# Mutating a nanobody against an acylphosphatase

The target is an acylphosphatase from Micrococcaceae: MSAEHHTHDTGGQQTDAAVTAAEAMAHGMVQGVGFRYRTRERAEALGVEGSAVNLPDGSVCVTVQGSADAVAALIDWLRSPRTPGRVERLDVRQIEVRGDRGGFEVG

The starting binder is a nanobody, numbered sequentially along its chain: DVQLVESGGGLVQPGGSLRLSCAASESTLSSYAIAWYRQGPGEQRELVAVITRIGFGLYADSVKGRFTISRDNAKNMVYLLMSNLRPEDTAVYYCNRSSSGPWGQGTQVTVSS

Folding the sequences together gives this model.
Amino acid sequence: MSAEHHTHDTGGQQTDAAVTAAEAMAHGMVQGVGFRYRTRERAEALGVEGSAVNLPDGSVCVTVQGSADAVAALIDWLRSPRTPGRVERLDVRQIEVRGDRGGFEVG
Amino acid sequence: DVQLVESGGGLVQPGGSLRLSCAASESTLSSYAIAWYRQGPGEQRELVAVITRIGFGLYADSVKGRFTISRDNAKNMVYLLMSNLRPEDTAVYYCNRSSSGPWGQGTQVTVSS
């Protein structure tokens, strides 16, 4: 199928590829070090939606939504040495896909 | 650049289990997120599950709670454990480093009583 709609590369091109969503709670030296903004840059490069939000306990709650490949790539990046600060632990869980968020926000 | 090879498919009764394997002969799978896809007769290929490089699994809604993706980096393998199989799980299953291909031959899973 070669429909104008941009079918993702899941084979059979009739419908859009399934999207998935995850929540990653980053713990460590992750606030005040540019972590949320670098996460947004990476998310934008990968084409995922979501958010990165500072929490009162010093952690950052990252939500991401997009193709499985892009979501997996962001999760792997969050644990990479390329993040600012120091991520000591990343607690990840799959969450439900929500309606279109229109981008990646920081808070 | 690396040929991935799927195996472990077969004929199974509803409610049964199978474990699919994804292997690479010349490359280290541990450097990549790896995904399983499936394609039923006359259907579009759809994502089943993906495992991140760090070992976190993500699943399509249709298989959550029944399928488990895992990796064994020492053996350079990725697995899909399928439990509580249903006729609608009948498909050719493929593993891949990318959602766009290239695709291998896949492994047929047929769930039928």

All structures and binding effects here are predicted rather than measured, and could be mistaken.

## Step 1: Arginine in place of Leu58, serine in place of Tyr59

In the binder's CDR2 loop, Leu58 rests on target Thr20, Val71 and Gln94, while Tyr59 grazes Thr20 and Gln94. True or false: these mutations strengthen predicted binding.

Result: False; predicted binding gets far weaker, and no reliable pose emerges. A charged arginine may suit leucine's partly nonpolar site poorly, though either mutation could be responsible. The starting design remains the parent, the best design so far.

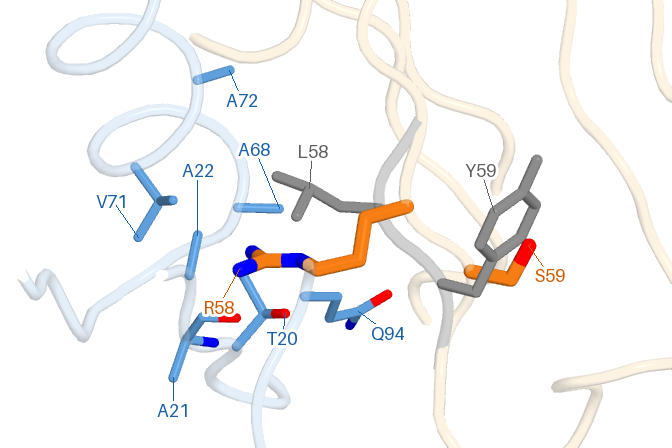
Arginine 58 and serine 59 overlaid on the parent's pose near target Thr20, Val71 and Gln94, with old side chains gray, new ones orange and target residues blue. Throughout, dashed lines are the polar contacts of just the one model drawn; only those that persist from model to model count as bonds in the text.

## Step 2: Asparagine in place of Leu58, glycine in place of Tyr59

The same binder positions, facing target Thr20, Val71 and Gln94, now take small, uncharged residues. Does that leave predicted binding better or worse than the parent's?

Result: Far worse, again without a dependable pose. Losing leucine's hydrophobic contact could explain both steps, but both also remove the tyrosine.

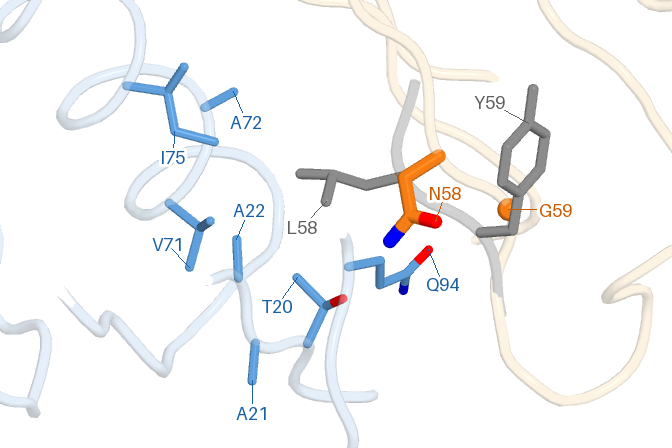
Asparagine 58 and glycine 59 overlaid on the parent's pose near target Thr20, Val71 and Gln94.

## Step 3: Alanine in place of Val50, glutamate in place of Arg53

In CDR2, binder Val50 sits against Ala68 and Ala72 of a target helix, and Arg53 makes a backbone hydrogen bond with that helix's Asp76. Does predicted binding go down?

Result: Yes, steeply, and the binder finds no convincing placement. Alanine may leave a gap and glutamate may repel Asp76; the two effects cannot be separated.

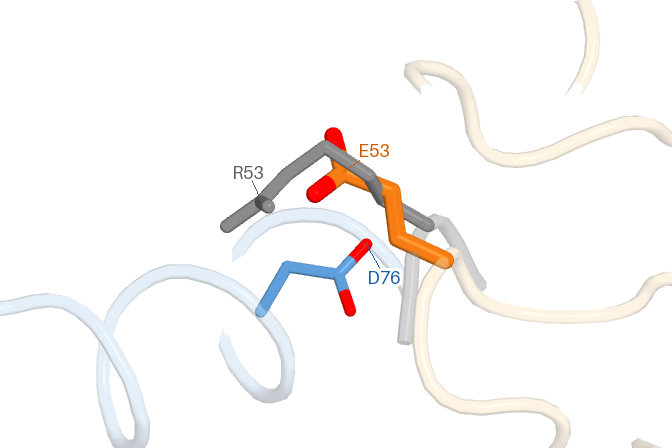
Glutamate in place of Arg53, with target Asp76.

## Step 4: Lysine in place of Arg53

Binder Arg53, with its backbone bond to target Asp76, now changes alone and stays positive. Is this variant worth pursuing for binding?

Result: Yes, it is predicted to bind better and becomes the parent. The pose shifts, and Lys53 keeps the bond while also lying against Asp76. Its slimmer tip may fit more easily beside the acidic residue.

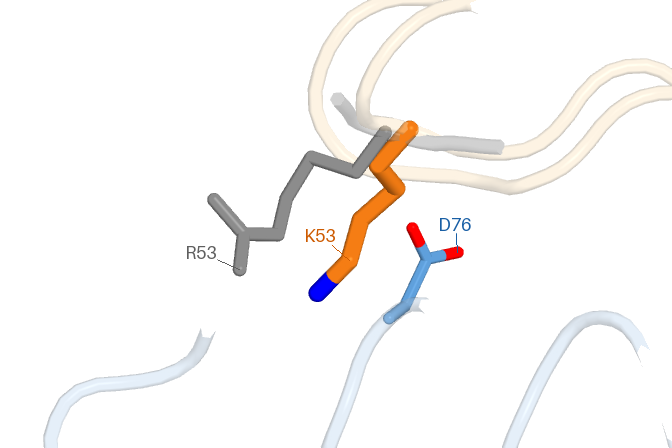
Lysine in place of Arg53, with target Asp76.

## Step 5: Isoleucine in place of Ala33, arginine in place of Ser99

Binder Ala33, in CDR1, only brushes target Ala72 and Asp76. Ser99, in CDR3, hydrogen-bonds to target Asp69. Does the variant show enhanced predicted affinity over the parent?

Result: Yes, enhanced, and both mutations carry forward. In a shifted pose, Ile33 covers target Ala72 and Ala73, and Arg99 makes a backbone hydrogen bond with target Asp16. Alanines leave room on a helix that a larger hydrophobic partner can plausibly fill, though neither mutation earns the credit alone.

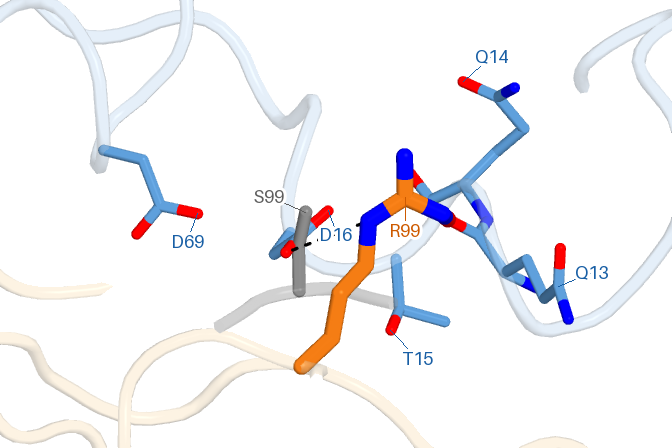
Arginine in place of Ser99, with target Asp16 and Asp69.

## Step 6: Threonine in place of Ile33, alanine in place of Phe56

Binder Ile33 covers target Ala72 and Ala73. Phe56, in CDR2, spans the target's helical Ile75 and strand residues Val92, Arg93 and Gln94. True or false: these mutations strengthen predicted binding.

Result: False; predicted binding falls sharply, with no trustworthy pose. Both mutations remove nonpolar surface, and alanine probably cannot bridge helix and strand as a ring does.

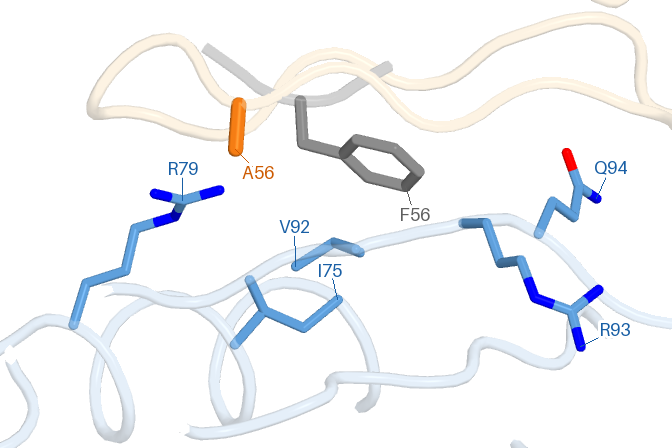
Alanine in place of Phe56, with target Ile75, Val92, Arg93 and Gln94.

## Step 7: Serine in place of Phe56, histidine in place of Arg99

Binder Phe56 lies between target Ile75 and the strand from Val92 to Gln94, while Arg99 has its backbone bond to target Asp16. Is predicted binding better or worse than the parent's?

Result: Much worse, and no pose is credible. The missing ring, shared with step 6, is a likely cause, though histidine may contribute.

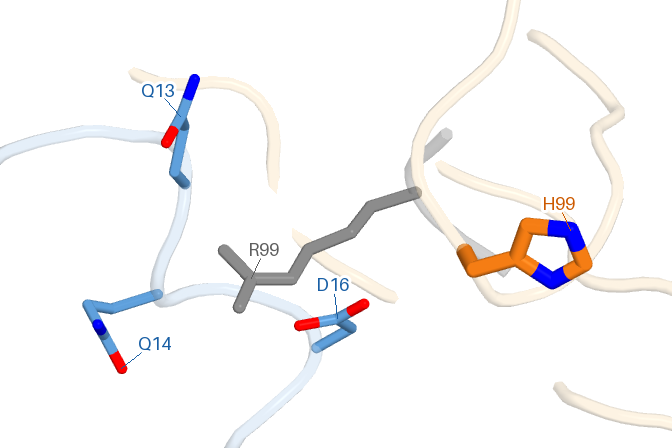
Histidine in place of Arg99, overlaid on the parent's pose near target Gln13, Gln14 and Asp16.

## Step 8: Threonine in place of Ile33, serine in place of Arg99

Binder Ile33 contacts target Ala72 and Ala73, and Arg99 bonds to target Asp16. Phe56 stays this time. Does predicted binding go down?

Result: Yes, it goes down. Thr33 reaches only Ala72, and Ser99 merely skims target Thr15 and Asp69. As the pose shifts, binder Phe56 loses target Gln94 and binder Leu58 loses target Ala72. The drop is milder than in step 6, which also has Thr33, again suggesting that the ring matters.

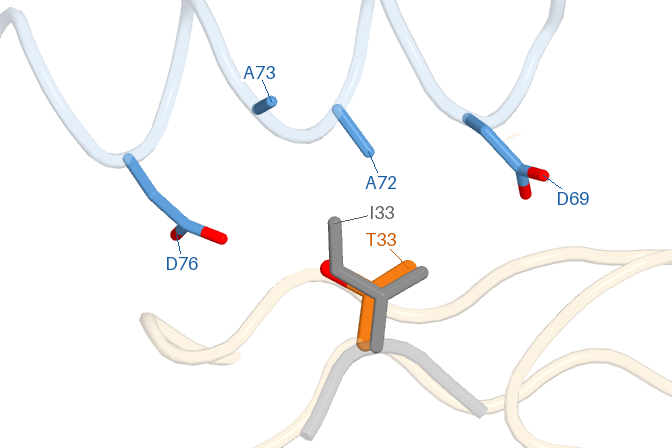
Threonine in place of Ile33, with target Asp69, Ala72, Ala73 and Asp76.

## Step 9: Arginine in place of Lys53

Binder Lys53 leans on target Asp76 and shares a backbone hydrogen bond with it. Is restoring arginine worth pursuing now that Ile33 and Arg99 are present?

Result: No, it is predicted to bind worse. The pose shifts, but Arg53 keeps both interactions, and binder framework residue Leu47 gains contact with target Ala18. The preference for lysine matches step 4, yet the contacts do not explain it.

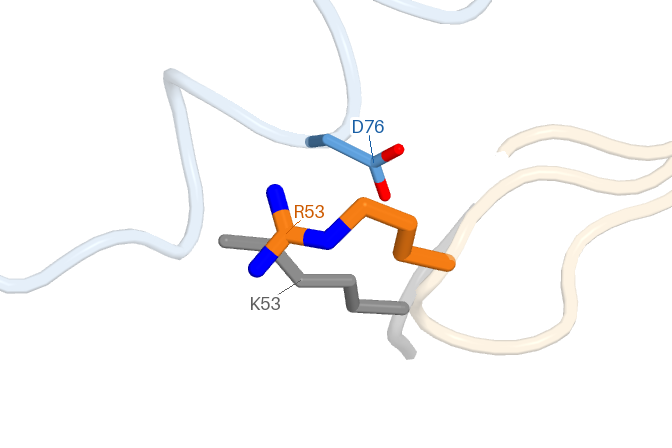
Arginine in place of Lys53, with target Asp76.

## Step 10: Alanine in place of Thr52, asparagine in place of Ser98

Binder Thr52, in CDR2, rests on target Ala72 and Ile75. Ser98, in CDR3, touches and hydrogen-bonds to target Asp69. Is predicted affinity enhanced over the parent?

Result: Yes, enhanced, and this variant becomes the parent. Ala52 touches only Ala72, Asn98 keeps serine's interactions, and binder Val50 regains contact with target Ala68. A smaller residue may let the loop settle closer, or the amide may suit Asp69 better.

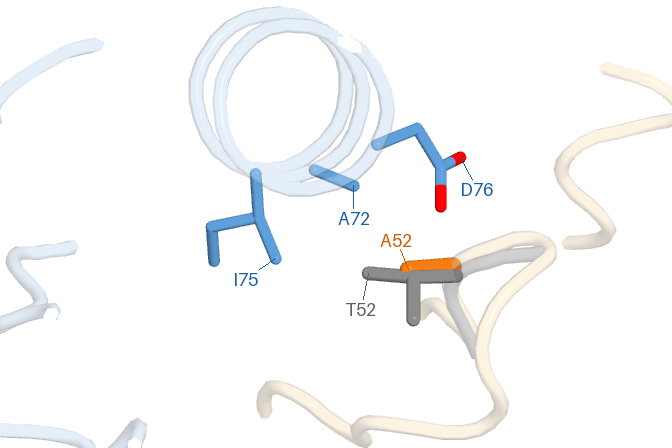
Alanine in place of Thr52, with target Ala72, Ile75 and Asp76.

## Step 11: Valine in place of Tyr59

By now, binder Tyr59 makes a backbone hydrogen bond with target Gln94. True or false: valine strengthens predicted binding.

Result: False; predicted binding gets weaker. The bond survives and binder Phe56 even adds target Ala22, so the contacts leave the loss unexplained. Tyrosine may help support the binder's own structure.

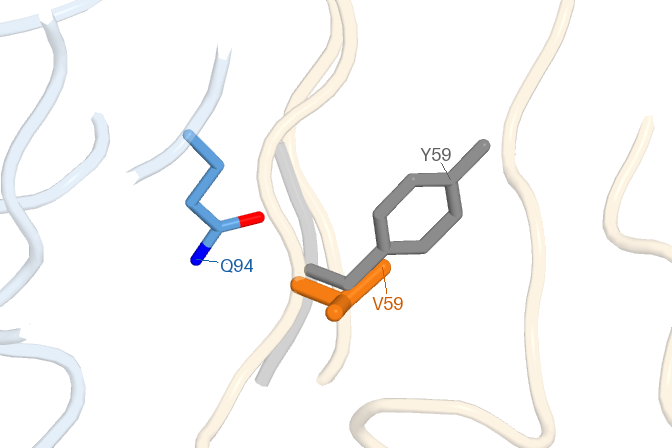
Valine in place of Tyr59, with target Gln94.

## Step 12: Tyrosine in place of Val50, tyrosine in place of Phe56

Binder Val50 meets target Ala68, and Phe56 contacts target Ile75, Val92, Arg93 and Gln94. Do the tyrosines leave predicted binding better or worse?

Result: Far worse, with no reliable pose. A ring at position 50 may crowd the helix, and a hydroxyl at 56 may be awkward to bury.

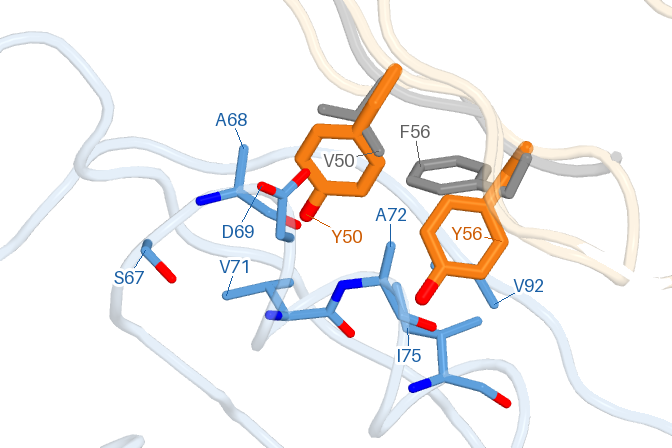
Tyrosines 50 and 56 overlaid on the parent's pose near target Ala68, Ile75 and Val92.

## Step 13: Arginine in place of Ala35, lysine in place of Asn98

Binder Ala35, in CDR1, has no consistent target contact, while Asn98 touches and hydrogen-bonds to target Asp69. With positive charges at both positions, does predicted binding go down?

Result: Yes, by a lot. Arg35 presses against Asp69 and forms a salt bridge, but the pose shifts and Lys98 holds no lasting contact. The bridge apparently cannot repay the cost of fitting long side chains here and losing asparagine's bond.

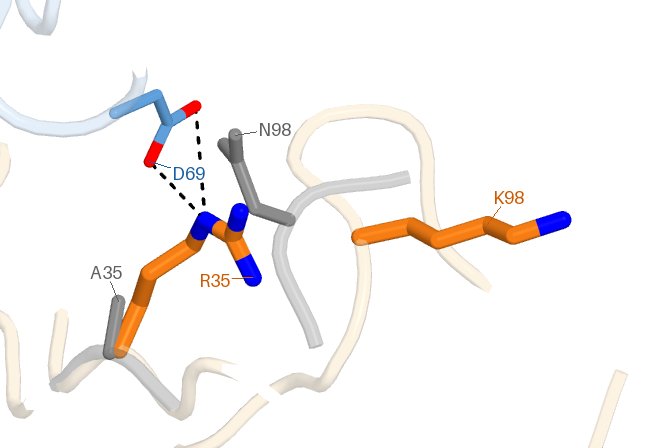
Arginine 35 and lysine 98 near target Asp69, with the parent overlaid on the new pose.

## Step 14: Tyrosine in place of Ile54

Binder Ile54, in CDR2, nestles against target Ile75, Asp76 and Arg79, with a backbone hydrogen bond to Asp76. Is the tyrosine variant worth pursuing?

Result: No, it is predicted to bind worse. In a shifted pose, Tyr54 keeps Asp76 and Arg79 but loses Ile75. A branched aliphatic side chain probably reaches that hydrophobic residue better than a flat ring does.

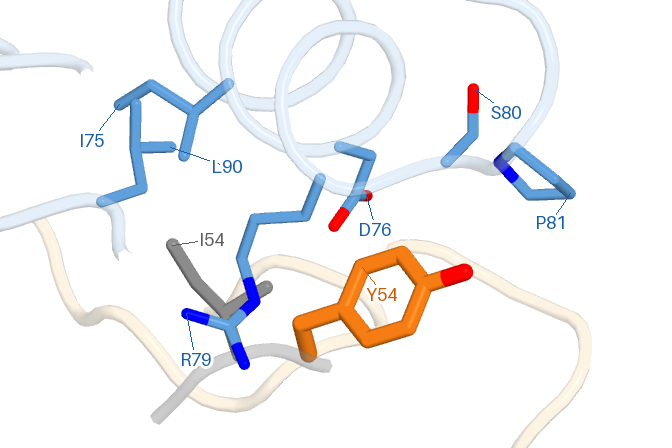
Tyrosine in place of Ile54, with target Ile75, Asp76 and Arg79.

## Step 15: Methionine in place of Val50, asparagine in place of Leu58

Binder Val50 touches target Ala68, and Leu58 now covers target Val71, Ala72 and Gln94. Is predicted affinity enhanced over the parent?

Result: No, greatly diminished, and no convincing pose appears. As in step 2, polar asparagine faces a largely nonpolar patch, although methionine's length could also be to blame.

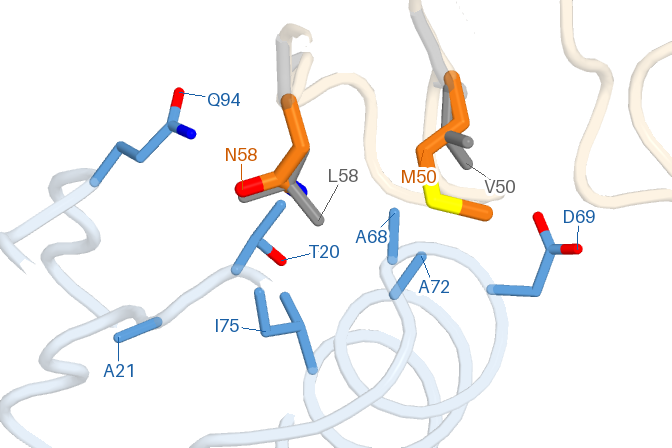
Methionine 50 and asparagine 58 overlaid on the parent's pose near target Ala68, Ala72 and Gln94.

## Step 16: Tyrosine in place of Val50

Binder Val50, against target Ala68, now changes alone. True or false: tyrosine strengthens predicted binding.

Result: False; predicted binding gets much weaker. Tyr50 touches target Ala68 and Asp69, but the pose shifts and binder Ala52 loses target Ala72. The ring probably wedges the surfaces apart. This mutation could account for step 12 by itself, leaving tyrosine at 56 an open question.

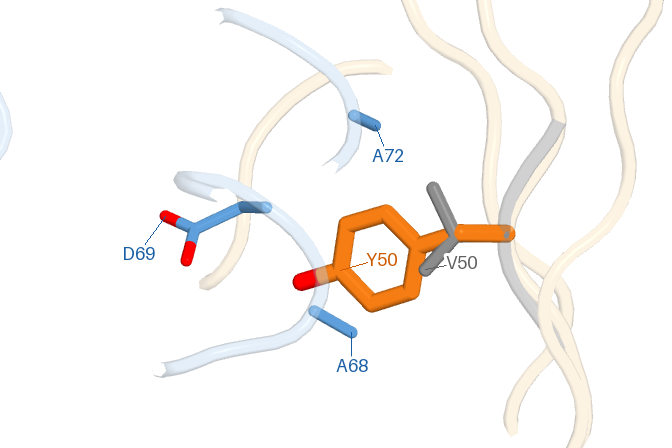
Tyrosine in place of Val50, with target Ala68, Asp69 and Ala72.

## Step 17: Histidine in place of Lys53, tyrosine in place of Ile54

Binder Lys53 and Ile54 both touch target Asp76 and make backbone hydrogen bonds with it; Ile54 also contacts target Ile75 and Arg79. Is predicted binding better or worse?

Result: Much worse. The pose shifts and the Asp76 interactions persist, but Tyr54 again misses Ile75. The drop exceeds that of step 14, suggesting that mostly neutral histidine serves less well than lysine beside an aspartate.

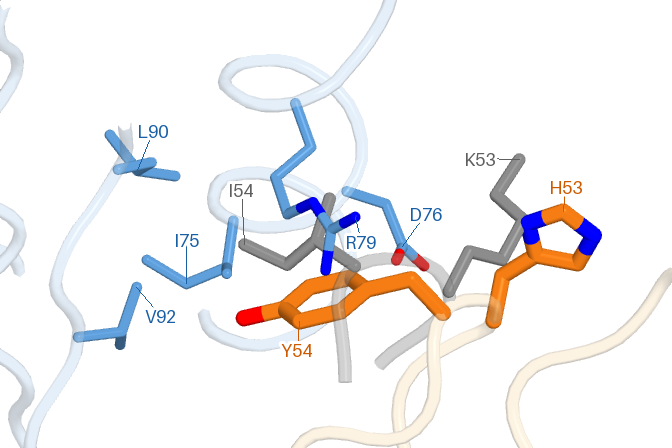
Histidine 53 and tyrosine 54, with target Ile75, Asp76 and Arg79.

## Step 18: Methionine in place of Asn98

Binder Asn98 sits against target Asp69 and hydrogen-bonds to it. Does predicted binding go down with methionine?

Result: Yes, it goes down. The pose shifts, and Met98 still touches Asp69 but its side chain cannot donate a hydrogen bond. That likely deprives the carboxylate of a polar partner.

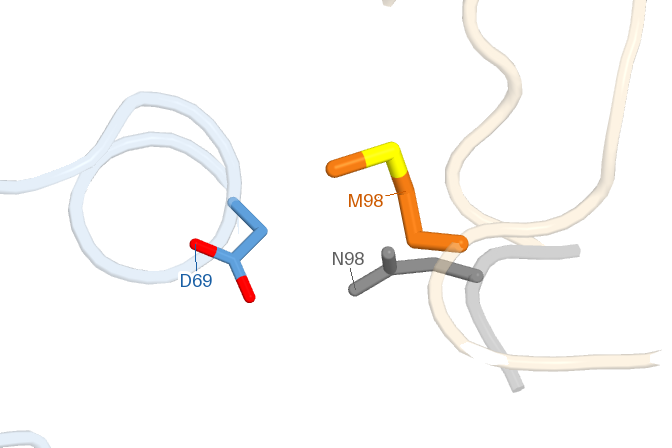
Methionine in place of Asn98, with target Asp69.

## Step 19: Arginine in place of Lys53, serine in place of Asn98

Binder Lys53 engages target Asp76, and Asn98 engages target Asp69, each through close contact and a hydrogen bond. Is restoring both starting residues worth pursuing?

Result: No, the variant is predicted to bind worse. The pose shifts while those interactions remain, so the contacts offer no explanation. Arginine alone was a setback in step 9, which leaves serine's share uncertain.

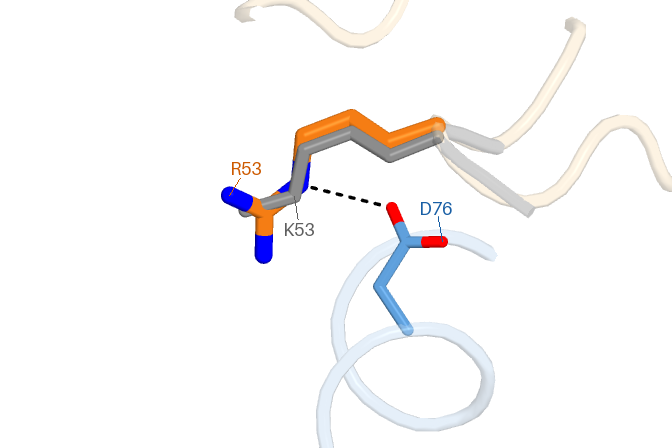
Arginine in place of Lys53, with target Asp76.

## The final design

The best design is the parent made in step 10: DVQLVESGGGLVQPGGSLRLSCAASESTLSSYIIAWYRQGPGEQRELVAVIAKIGFGLYADSVKGRFTISRDNAKNMVYLLMSNLRPEDTAVYYCNRNRSGPWGQGTQVTVSS

It carries isoleucine in place of Ala33, alanine in place of Thr52, lysine in place of Arg53, asparagine in place of Ser98 and arginine in place of Ser99. It is predicted to bind far better than the start, with a confidently modelled interface.

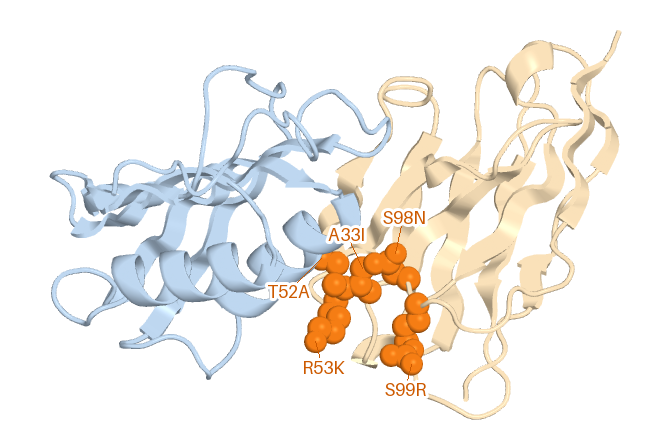
The final complex, with the target pale blue, the binder pale orange and mutated side chains as orange spheres.

## What this target wants from a binder

The predictions favor a close, mostly hydrophobic fit along the target helix from Ala68 to Arg79 and the neighbouring strand from Val92 to Gln94. On the binder, that means compact Val50 against target Ala68, Ala52 against Ala72, and Ile33 over Ala72 and Ala73. Binder Ile54 reaches target Ile75, Phe56 bridges helix and strand, and Leu58 covers target Val71, Ala72 and Gln94. The evidence at binder positions 33, 52, 56 and 58 comes only from paired mutations.

At the helix's aspartates, the predictions favor binder Lys53 beside target Asp76 and a short hydrogen-bond donor, such as binder Asn98, beside target Asp69. Binder Tyr59 is preferred over valine, while Arg99 has no clear contact in the final model.

They disfavor tyrosine at binder positions 50 and 54, arginine at 53 and methionine at 98. Less certainly, they disfavor small residues at 56, polar ones at 58, and long, positive ones at 35 and 98 together, even when a salt bridge forms.